Reworking a nanobody against urease subunit gamma

The starting design is a nanobody that rests all three of its binding loops on a largely helical face of urease subunit gamma from Blochmanniella pennsylvanica. Every structure and binding outcome here is a computational prediction, and none comes from an experiment.

Target sequence: MKLLPREKDKLLLFTAALLAEKRRNRGLKLNYPEAIALISAVILEGAREGKSVAELMDVGKNVLTRDDVMIGVPEMITNVQVEATFSDGTKLVTVHDPII

Starting nanobody: QVQLQESGGGLVQAGGSLRLSCAASGRTATLLTVGWFRQAPGKEREFVATVHWILGTTVYADFVKGRFTLSRDNAKNMVYLQMNSLKPEDTAVYYCGAARRYYANFRPEDVEYWGQGTQVTVSS

Predicted starting complex, target first:
Amino acid sequence: MKLLPREKDKLLLFTAALLAEKRRNRGLKLNYPEAIALISAVILEGAREGKSVAELMDVGKNVLTRDDVMIGVPEMITNVQVEATFSDGTKLVTVHDPII
Amino acid sequence: QVQLQESGGGLVQAGGSLRLSCAASGRTATLLTVGWFRQAPGKEREFVATVHWILGTTVYADFVKGRFTLSRDNAKNMVYLQMNSLKPEDTAVYYCGAARRYYANFRPEDVEYWGQGTQVTVSS
């Protein structure tokens, strides 16, 4: 089995996101890399399910609340950009201010 | 708008099993939390179980104690609650609830869309 560098990066991202979700469910506040990983993984999985870019831009704003993350993390994340594969090609999904 | 329709409720003897279904329709693509609540007569609605609609992770109330299993079929927009080893105290109206935001601690006030409910009655 051969994986491209981008495929390896996506597996690492998904693993980080699952760990972050477990930590969130235990009541831990997420740090910056955990928040990015979780938002990005939700976007990638949603694209894999066939959601549109427009739907994912909306979904991405609902993944985390300010209370889910450490103080300062919302302001550190001005946007999240994820390159995802859709049925009609690879597209960039940009979610602005995903944690309000 | 999202519409939720529960089914599968009924009368069952203690120790028995039931499988509840929740069919979601409408603008379901942006949902992130879907789960089950229940309400016994004279009591408030209480959380039973939830699933992260995209990541598939599940959370259960402590009283479930492994007796209930929540599963999803996103292709059909369906959520199922398999209830085993039922007890008379499980008697309640069971509601499907959904929200566009993810909630690890999903409370009734967080729910944006409710189903009509399905009655589960467990006799001794």

Residues are numbered sequentially along each chain, without an antibody numbering scheme. In CDR1, the backbone of Ala29 hydrogen-bonds to target Lys51, while Thr30 and Leu32 gather around target Val59. In CDR2, Ile54 and Leu55 cover target Val42, and Thr57 meets target Glu21. In CDR3, Arg101 and Tyr102 hydrogen-bond to target Asn62, Tyr102 also bonds to target Glu21, and Ala104 rests against target Asn25. Framework Asn74 adds a hydrogen bond to target Glu49. Each round alters the current lead, the best design so far, beginning with this one.

Round 1 changes Leu55 to Pro and Thr57 to Ile in CDR2. The variant is predicted to associate less readily than the current lead. Position 55 moves from target Val42 to Glu49, and position 57 lets go of target Glu21. Binder His52 and Trp53 find new contacts, but Ala29 and Ile54 lose old ones. Neither change can be blamed alone, and both are dropped.

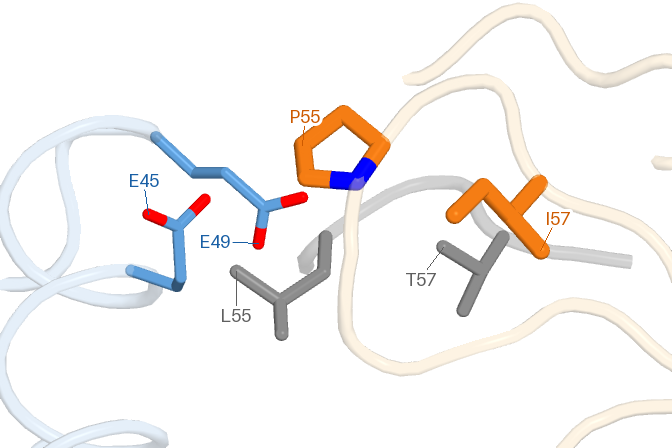
Leu55 to Pro and Thr57 to Ile near target Glu45 and Glu49, with the old binder overlaid on the new pose, old side chains gray, new ones orange and target residues blue. These views use one predicted model apiece and draw its polar contacts as dashes; a bond that most other predictions lack is treated as absent in the text.

Round 2 changes Leu55 to Glu. Predicted engagement with the target fades sharply, so leucine stays. The variant cannot be placed reliably, leaving its contacts unknown. A plausible difficulty is that a negative charge replaces a hydrophobic group on target Val42, near the acidic Glu45.

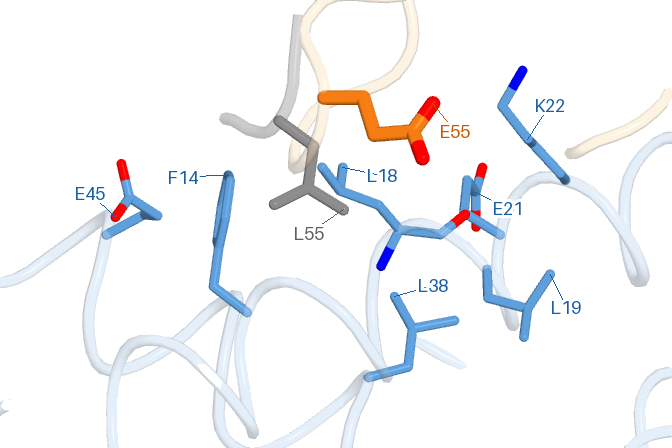
Leu55 to Glu, overlaid on the earlier pose, with target Phe14, Leu18, Glu21, Leu38 and Glu45.

Round 3 changes Arg100 to Lys and Asp110 to Asn in CDR3. Predicted affinity rises, and this variant becomes the current lead. Arg100 only grazes target Asn62, whereas Lys100 forms a salt bridge with target Asp58. Position 110 makes no lasting contact in either form. The bridge is the likelier explanation, although this round does not separate the two changes.

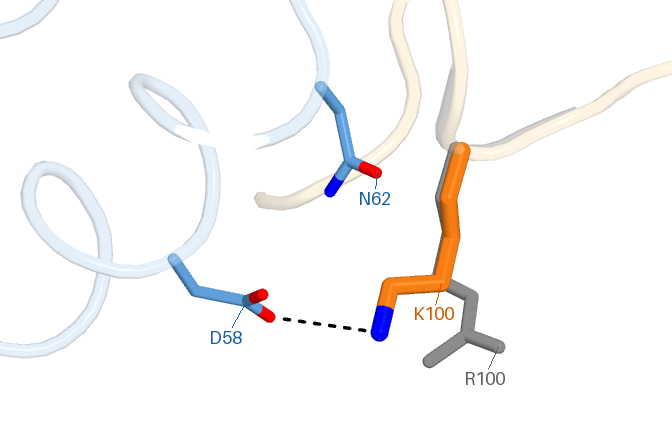
Arg100 to Lys beside target Asp58 and Asn62.

Round 4 changes Arg101 to Ala. With alanine present, the binder's hold is expected to loosen, and the change is dropped. Arginine lies along target Asn62 and Thr65 and hydrogen-bonds to the backbone of target Leu64. Alanine merely brushes Asn62, its methyl group apparently too short to reach the target loop beyond.

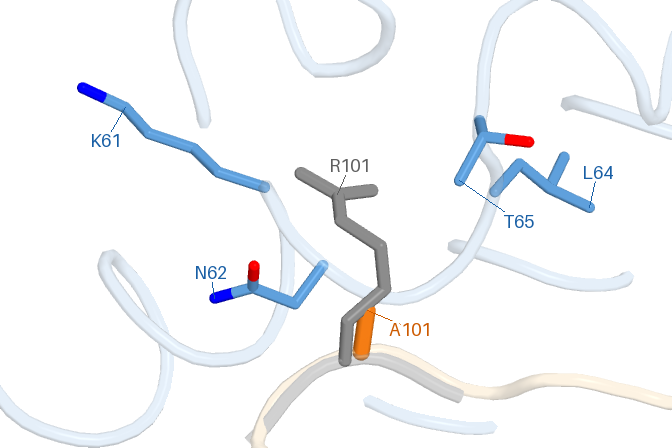
Arg101 to Ala beside target Lys61, Asn62, Leu64 and Thr65.

Round 5 changes Ala104 to Pro in CDR3. If tested, it is expected to come out behind the current lead, so alanine stays. Ala104 touches target Arg24 and Asn25, while proline keeps only Asn25. Binder Leu55 gains target Glu45, but binder Thr30 loses target Val59. Proline's rigid ring may alter how the loops settle.

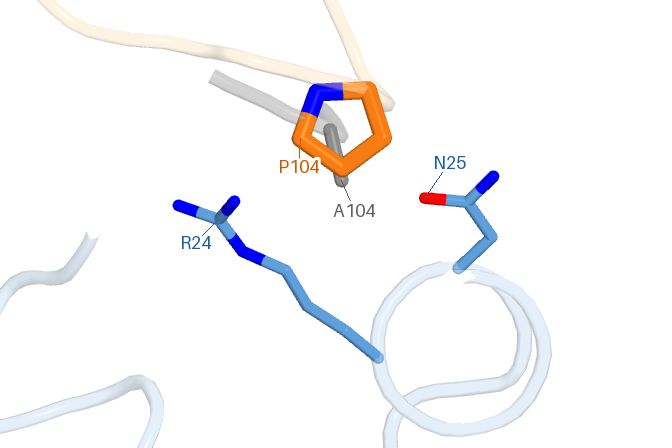
Ala104 to Pro beside target Arg24 and Asn25.

Round 6 changes Leu55 to Pro alone. If you make this change, predicted binding goes down steeply, and the lead stands. Position 55 leaves target Val42 for Phe14. Binder His52 and Tyr102 gain contacts, but CDR1 loses its packing against target Glu55, Asp58 and Val59. Effects so far from the change suggest that the whole nanobody shifts.

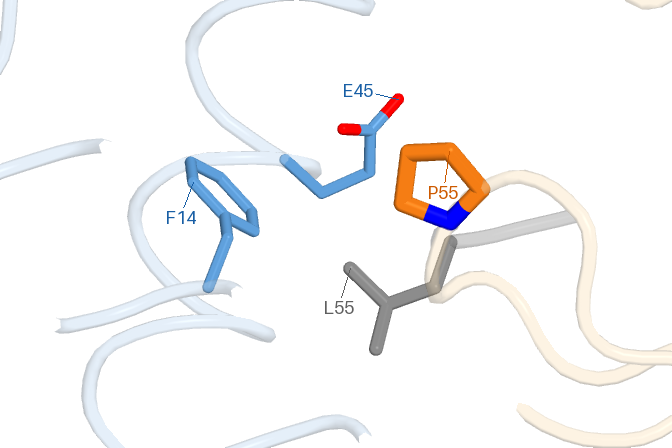
Leu55 to Pro with target Phe14 and Glu45, the old binder overlaid on the new pose.

Round 7 changes Arg101 to Asn. This variant is predicted to associate less readily and is set aside. Asparagine still meets target Asn62 but misses Thr65 and the Leu64 backbone, and binder Thr30 slips off target Val59. Taken with the alanine result, this suggests that polarity cannot substitute for reach.

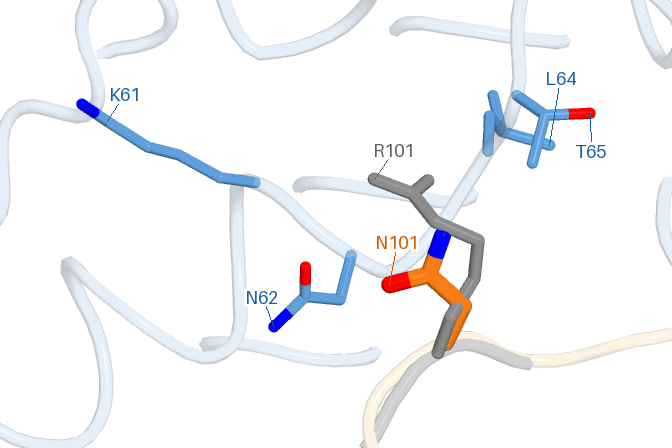
Arg101 to Asn beside target Lys61, Asn62, Leu64 and Thr65.

Round 8 changes Arg101 to Tyr. Modelled engagement fades greatly, so arginine remains. The ring preserves contact with target Asn62 and Thr65 but makes no bond to the Leu64 backbone, and binder Lys100 loses its salt bridge to target Asp58. Disturbing that neighbor may be why tyrosine costs more than the smaller replacements.

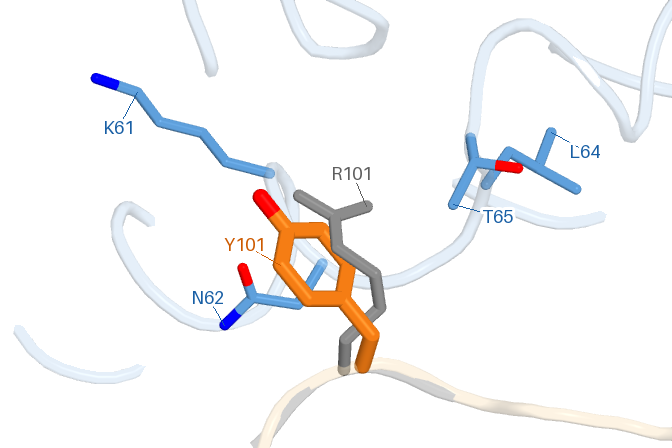
Arg101 to Tyr beside target Lys61, Asn62, Leu64 and Thr65.

Round 9 changes His52 to Asn in CDR2. Computed affinity climbs above that of the current lead, and the change is carried forward. Histidine skims target Glu21, Arg24 and Val42, while asparagine skims only Glu21. Binder Tyr102 gains contact with target Val63 and gives up a hydrogen bond to target Asn25. A smaller residue may let its neighbors settle, but these contacts do not clearly explain the gain.

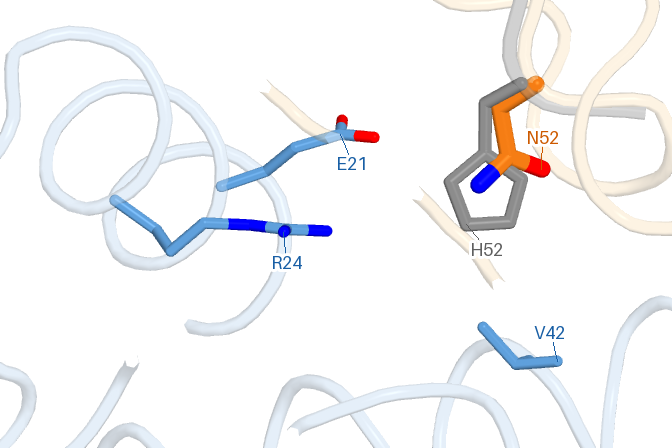
His52 to Asn near target Glu21, Arg24 and Val42.

Round 10 changes Leu55 to His and Tyr102 to Arg. With both present, the hold is predicted to loosen drastically, and neither is kept. In the lead, Leu55 lies against target Ala41, Val42 and Glu45, and Tyr102 against target Glu21, Arg24 and Val63. No dependable binding arrangement emerges for the variant. Histidine's polarity or repulsion between the new arginine and target Arg24 could each contribute.

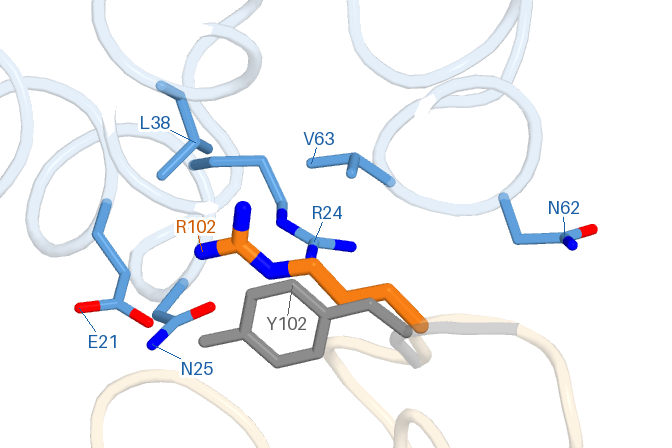
Tyr102 to Arg, overlaid on the earlier pose, with target Glu21, Arg24, Asn62 and Val63.

Round 11 changes Thr57 to Lys. In a binding test it is expected to finish far behind the current lead, so threonine stays. Thr57 nestles against target Glu21 and hydrogen-bonds to it, whereas lysine only grazes target Leu18 and Glu21. Binder Thr30 and Ile54 also lose contacts. An opposite charge does not guarantee a salt bridge, and lysine may simply be too long here.

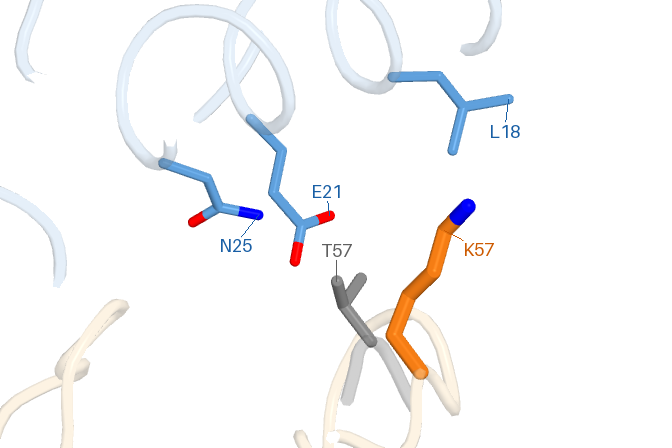
Thr57 to Lys near target Leu18, Glu21 and Asn25.

Round 12 changes Ile54 to Trp. Make this change and predicted binding drops heavily, so the lead stands. Isoleucine fits among target Val42, Glu45, Lys51 and Val59. Tryptophan leaves the latter two and spreads toward target Phe14, Ala17, Glu21, Leu38 and Ala41. Binder Leu55 moves off target Val42, while binder Thr57 and Asn74 lose contacts. The big ring touches more surface, apparently at its neighbors' expense.

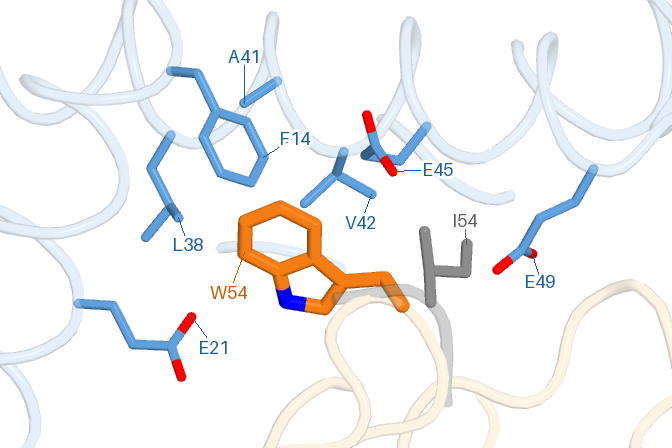
Ile54 to Trp among target Phe14, Glu21, Leu38, Val42 and Glu45.

Round 13 changes Ile54 to Asn and Thr57 to His. The variant is predicted to associate much less readily and is discarded. Asn54 makes only glancing contact around target Val42, and His57 lacks threonine's hydrogen bond to target Glu21. Framework Arg72 and Asn74 lose their links to target Glu49, and binder Arg101 loses a hydrogen bond to target Asn62. Either change could be unseating CDR2.

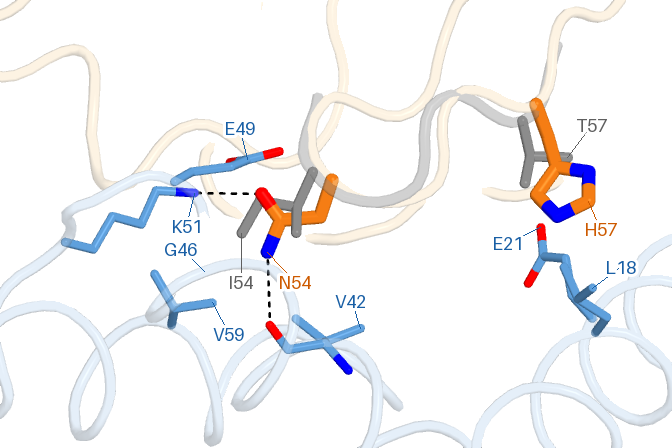
Ile54 to Asn and Thr57 to His near target Glu21, Val42, Glu49 and Lys51.

Round 14 changes Ala104 to Glu. Engagement is predicted to fade, and alanine is retained. Glutamate still touches target Arg24 and Asn25, but its charge comes close to target Asp68, which probably repels it. Binder Tyr102 also loses packing against target Glu21 and Val63, along with its backbone bond to target Arg24.

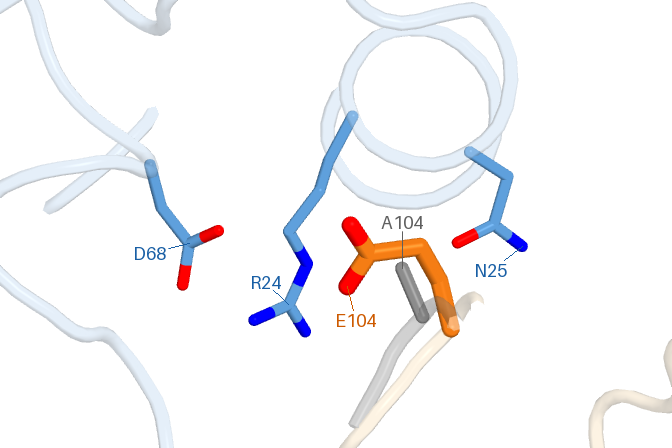
Ala104 to Glu beside target Arg24, Asn25 and Asp68.

Round 15 changes Lys100 to Leu. Modelled affinity sinks below that of the current lead, so lysine stays. Uncharged leucine cannot form the salt bridge to target Asp58 and only brushes target Asn62. Binder Thr30 loses target Asp58 too. This supports the inference that the bridge matters, since neither arginine nor leucine makes it here.

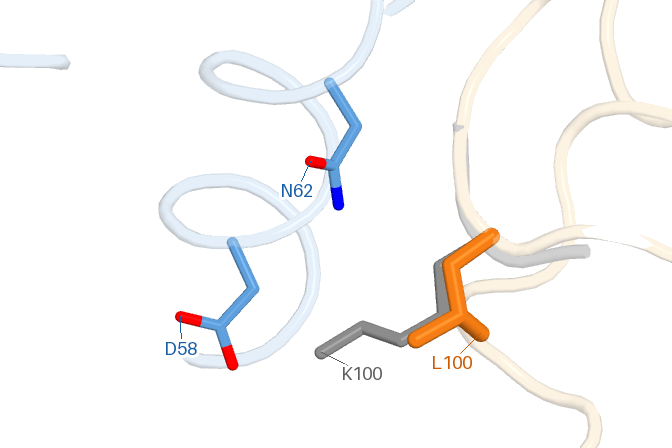
Lys100 to Leu beside target Asp58 and Asn62.

Round 16 changes Ala29 to Glu and Leu32 to Met in CDR1. With this pair, the hold is expected to loosen severely, and both are dropped. In the lead, Ala29 sits against target Glu55 and Leu32 covers target Val59, Asn62 and Val63. The variant's placement is too uncertain to interpret. Repulsion from target Glu55 is plausible, but a poorer fit by methionine cannot be excluded.

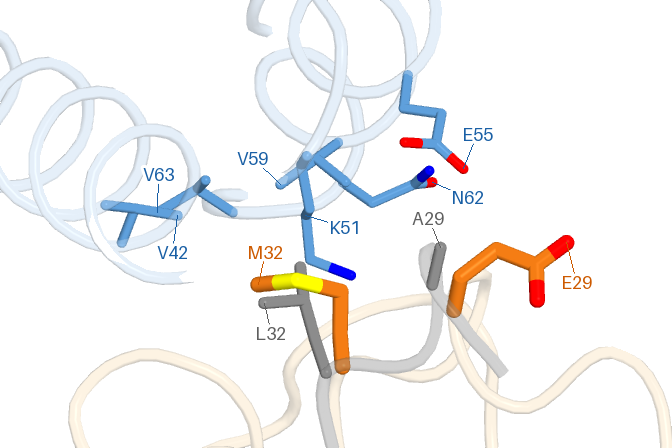
Ala29 to Glu and Leu32 to Met with target Lys51, Glu55, Val59, Asn62 and Val63.

Round 17 changes Ile54 to Gln and Leu55 to Ile. If tested, the pair is expected to trail the current lead by a wide margin, and neither is kept. Gln54 hydrogen-bonds to target Glu49 and Lys51 but loses Val59. Ile55 keeps target Val42 while trading Ala41 and Glu45 for Phe14. The new bonds may not repay the lost hydrophobic fit, though the share of each change is unknown.

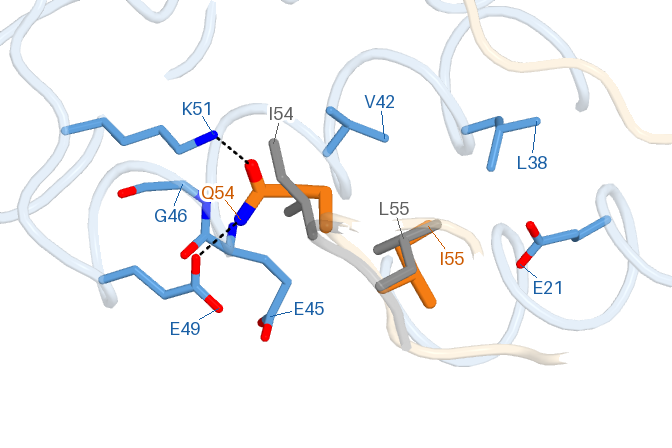
Ile54 to Gln and Leu55 to Ile near target Val42, Glu45, Glu49 and Lys51.

Round 18 changes Tyr102 to Leu. If you make this change, predicted binding goes up, and the variant becomes the current lead. Leucine gives up tyrosine's contact and hydrogen bond with target Glu21. It still lies against target Arg24 and Val63, and its backbone still bonds to target Arg24 and Asn62. The phenol thus seems dispensable, and a smaller hydrophobic group may fit more easily, although leucine gains no contact that would explain the improvement.

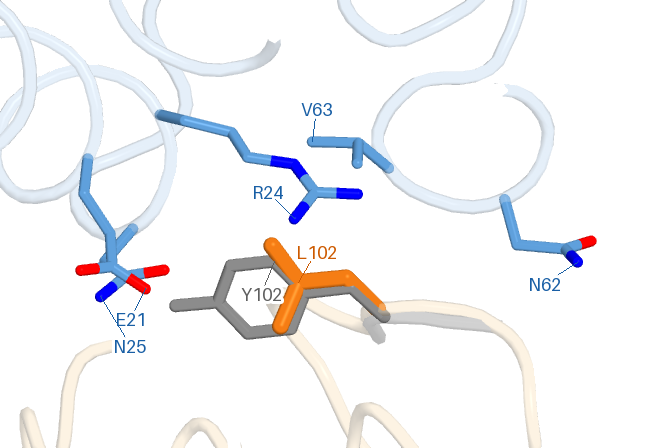
Tyr102 to Leu among target Glu21, Arg24, Asn25, Asn62 and Val63.

The best design overall carries His52 to Asn, Arg100 to Lys, Tyr102 to Leu and Asp110 to Asn. It is predicted to bind far better than the starting nanobody, and its interface is modelled with confidence.

Final sequence: QVQLQESGGGLVQAGGSLRLSCAASGRTATLLTVGWFRQAPGKEREFVATVNWILGTTVYADFVKGRFTLSRDNAKNMVYLQMNSLKPEDTAVYYCGAAKRLYANFRPENVEYWGQGTQVTVSS

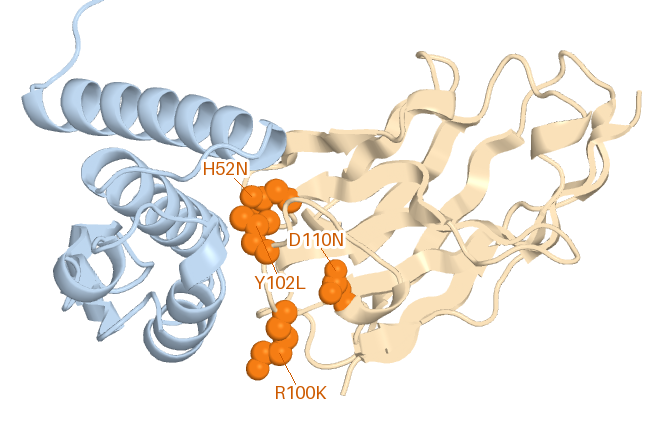
The whole final complex, with the target pale blue, the binder pale orange and side chains that differ from the start as orange spheres.

Against this target, the predictions favor medium-sized aliphatic side chains at the center of the interface. Binder Leu32, Ile54, Leu55 and Leu102 together cover target Val42, Val59 and Val63, and position 102 also anchors CDR3 through backbone hydrogen bonds. Small residues appear to suit the edges, with binder Ala29 and Thr30 along the target helix bearing Glu55 and Asp58, and binder Ala104 beside target Arg24.

Around that center, the predictions favor polar groups of matching length. Compact Asn52 and Thr57 both hydrogen-bond to target Glu21 in the final model. Binder Lys100 pairs with target Asp58, the long Arg101 reaches target Asn62 and Thr65, and framework Arg72 and Asn74 hold target Glu49. Binder Asn110 has no demonstrated role of its own.

The predictions argue against proline or glutamate at binder positions 55 and 104, tryptophan at 54, lysine at 57, leucine at 100, and short or aromatic residues at 101. Polar residues at 54 and an acid at 29 also look unfavorable, though they appear only in paired changes. Overall, the predictions favor side chains that leave their neighbors seated over those that add surface or hydrogen bonds while disturbing the existing fit.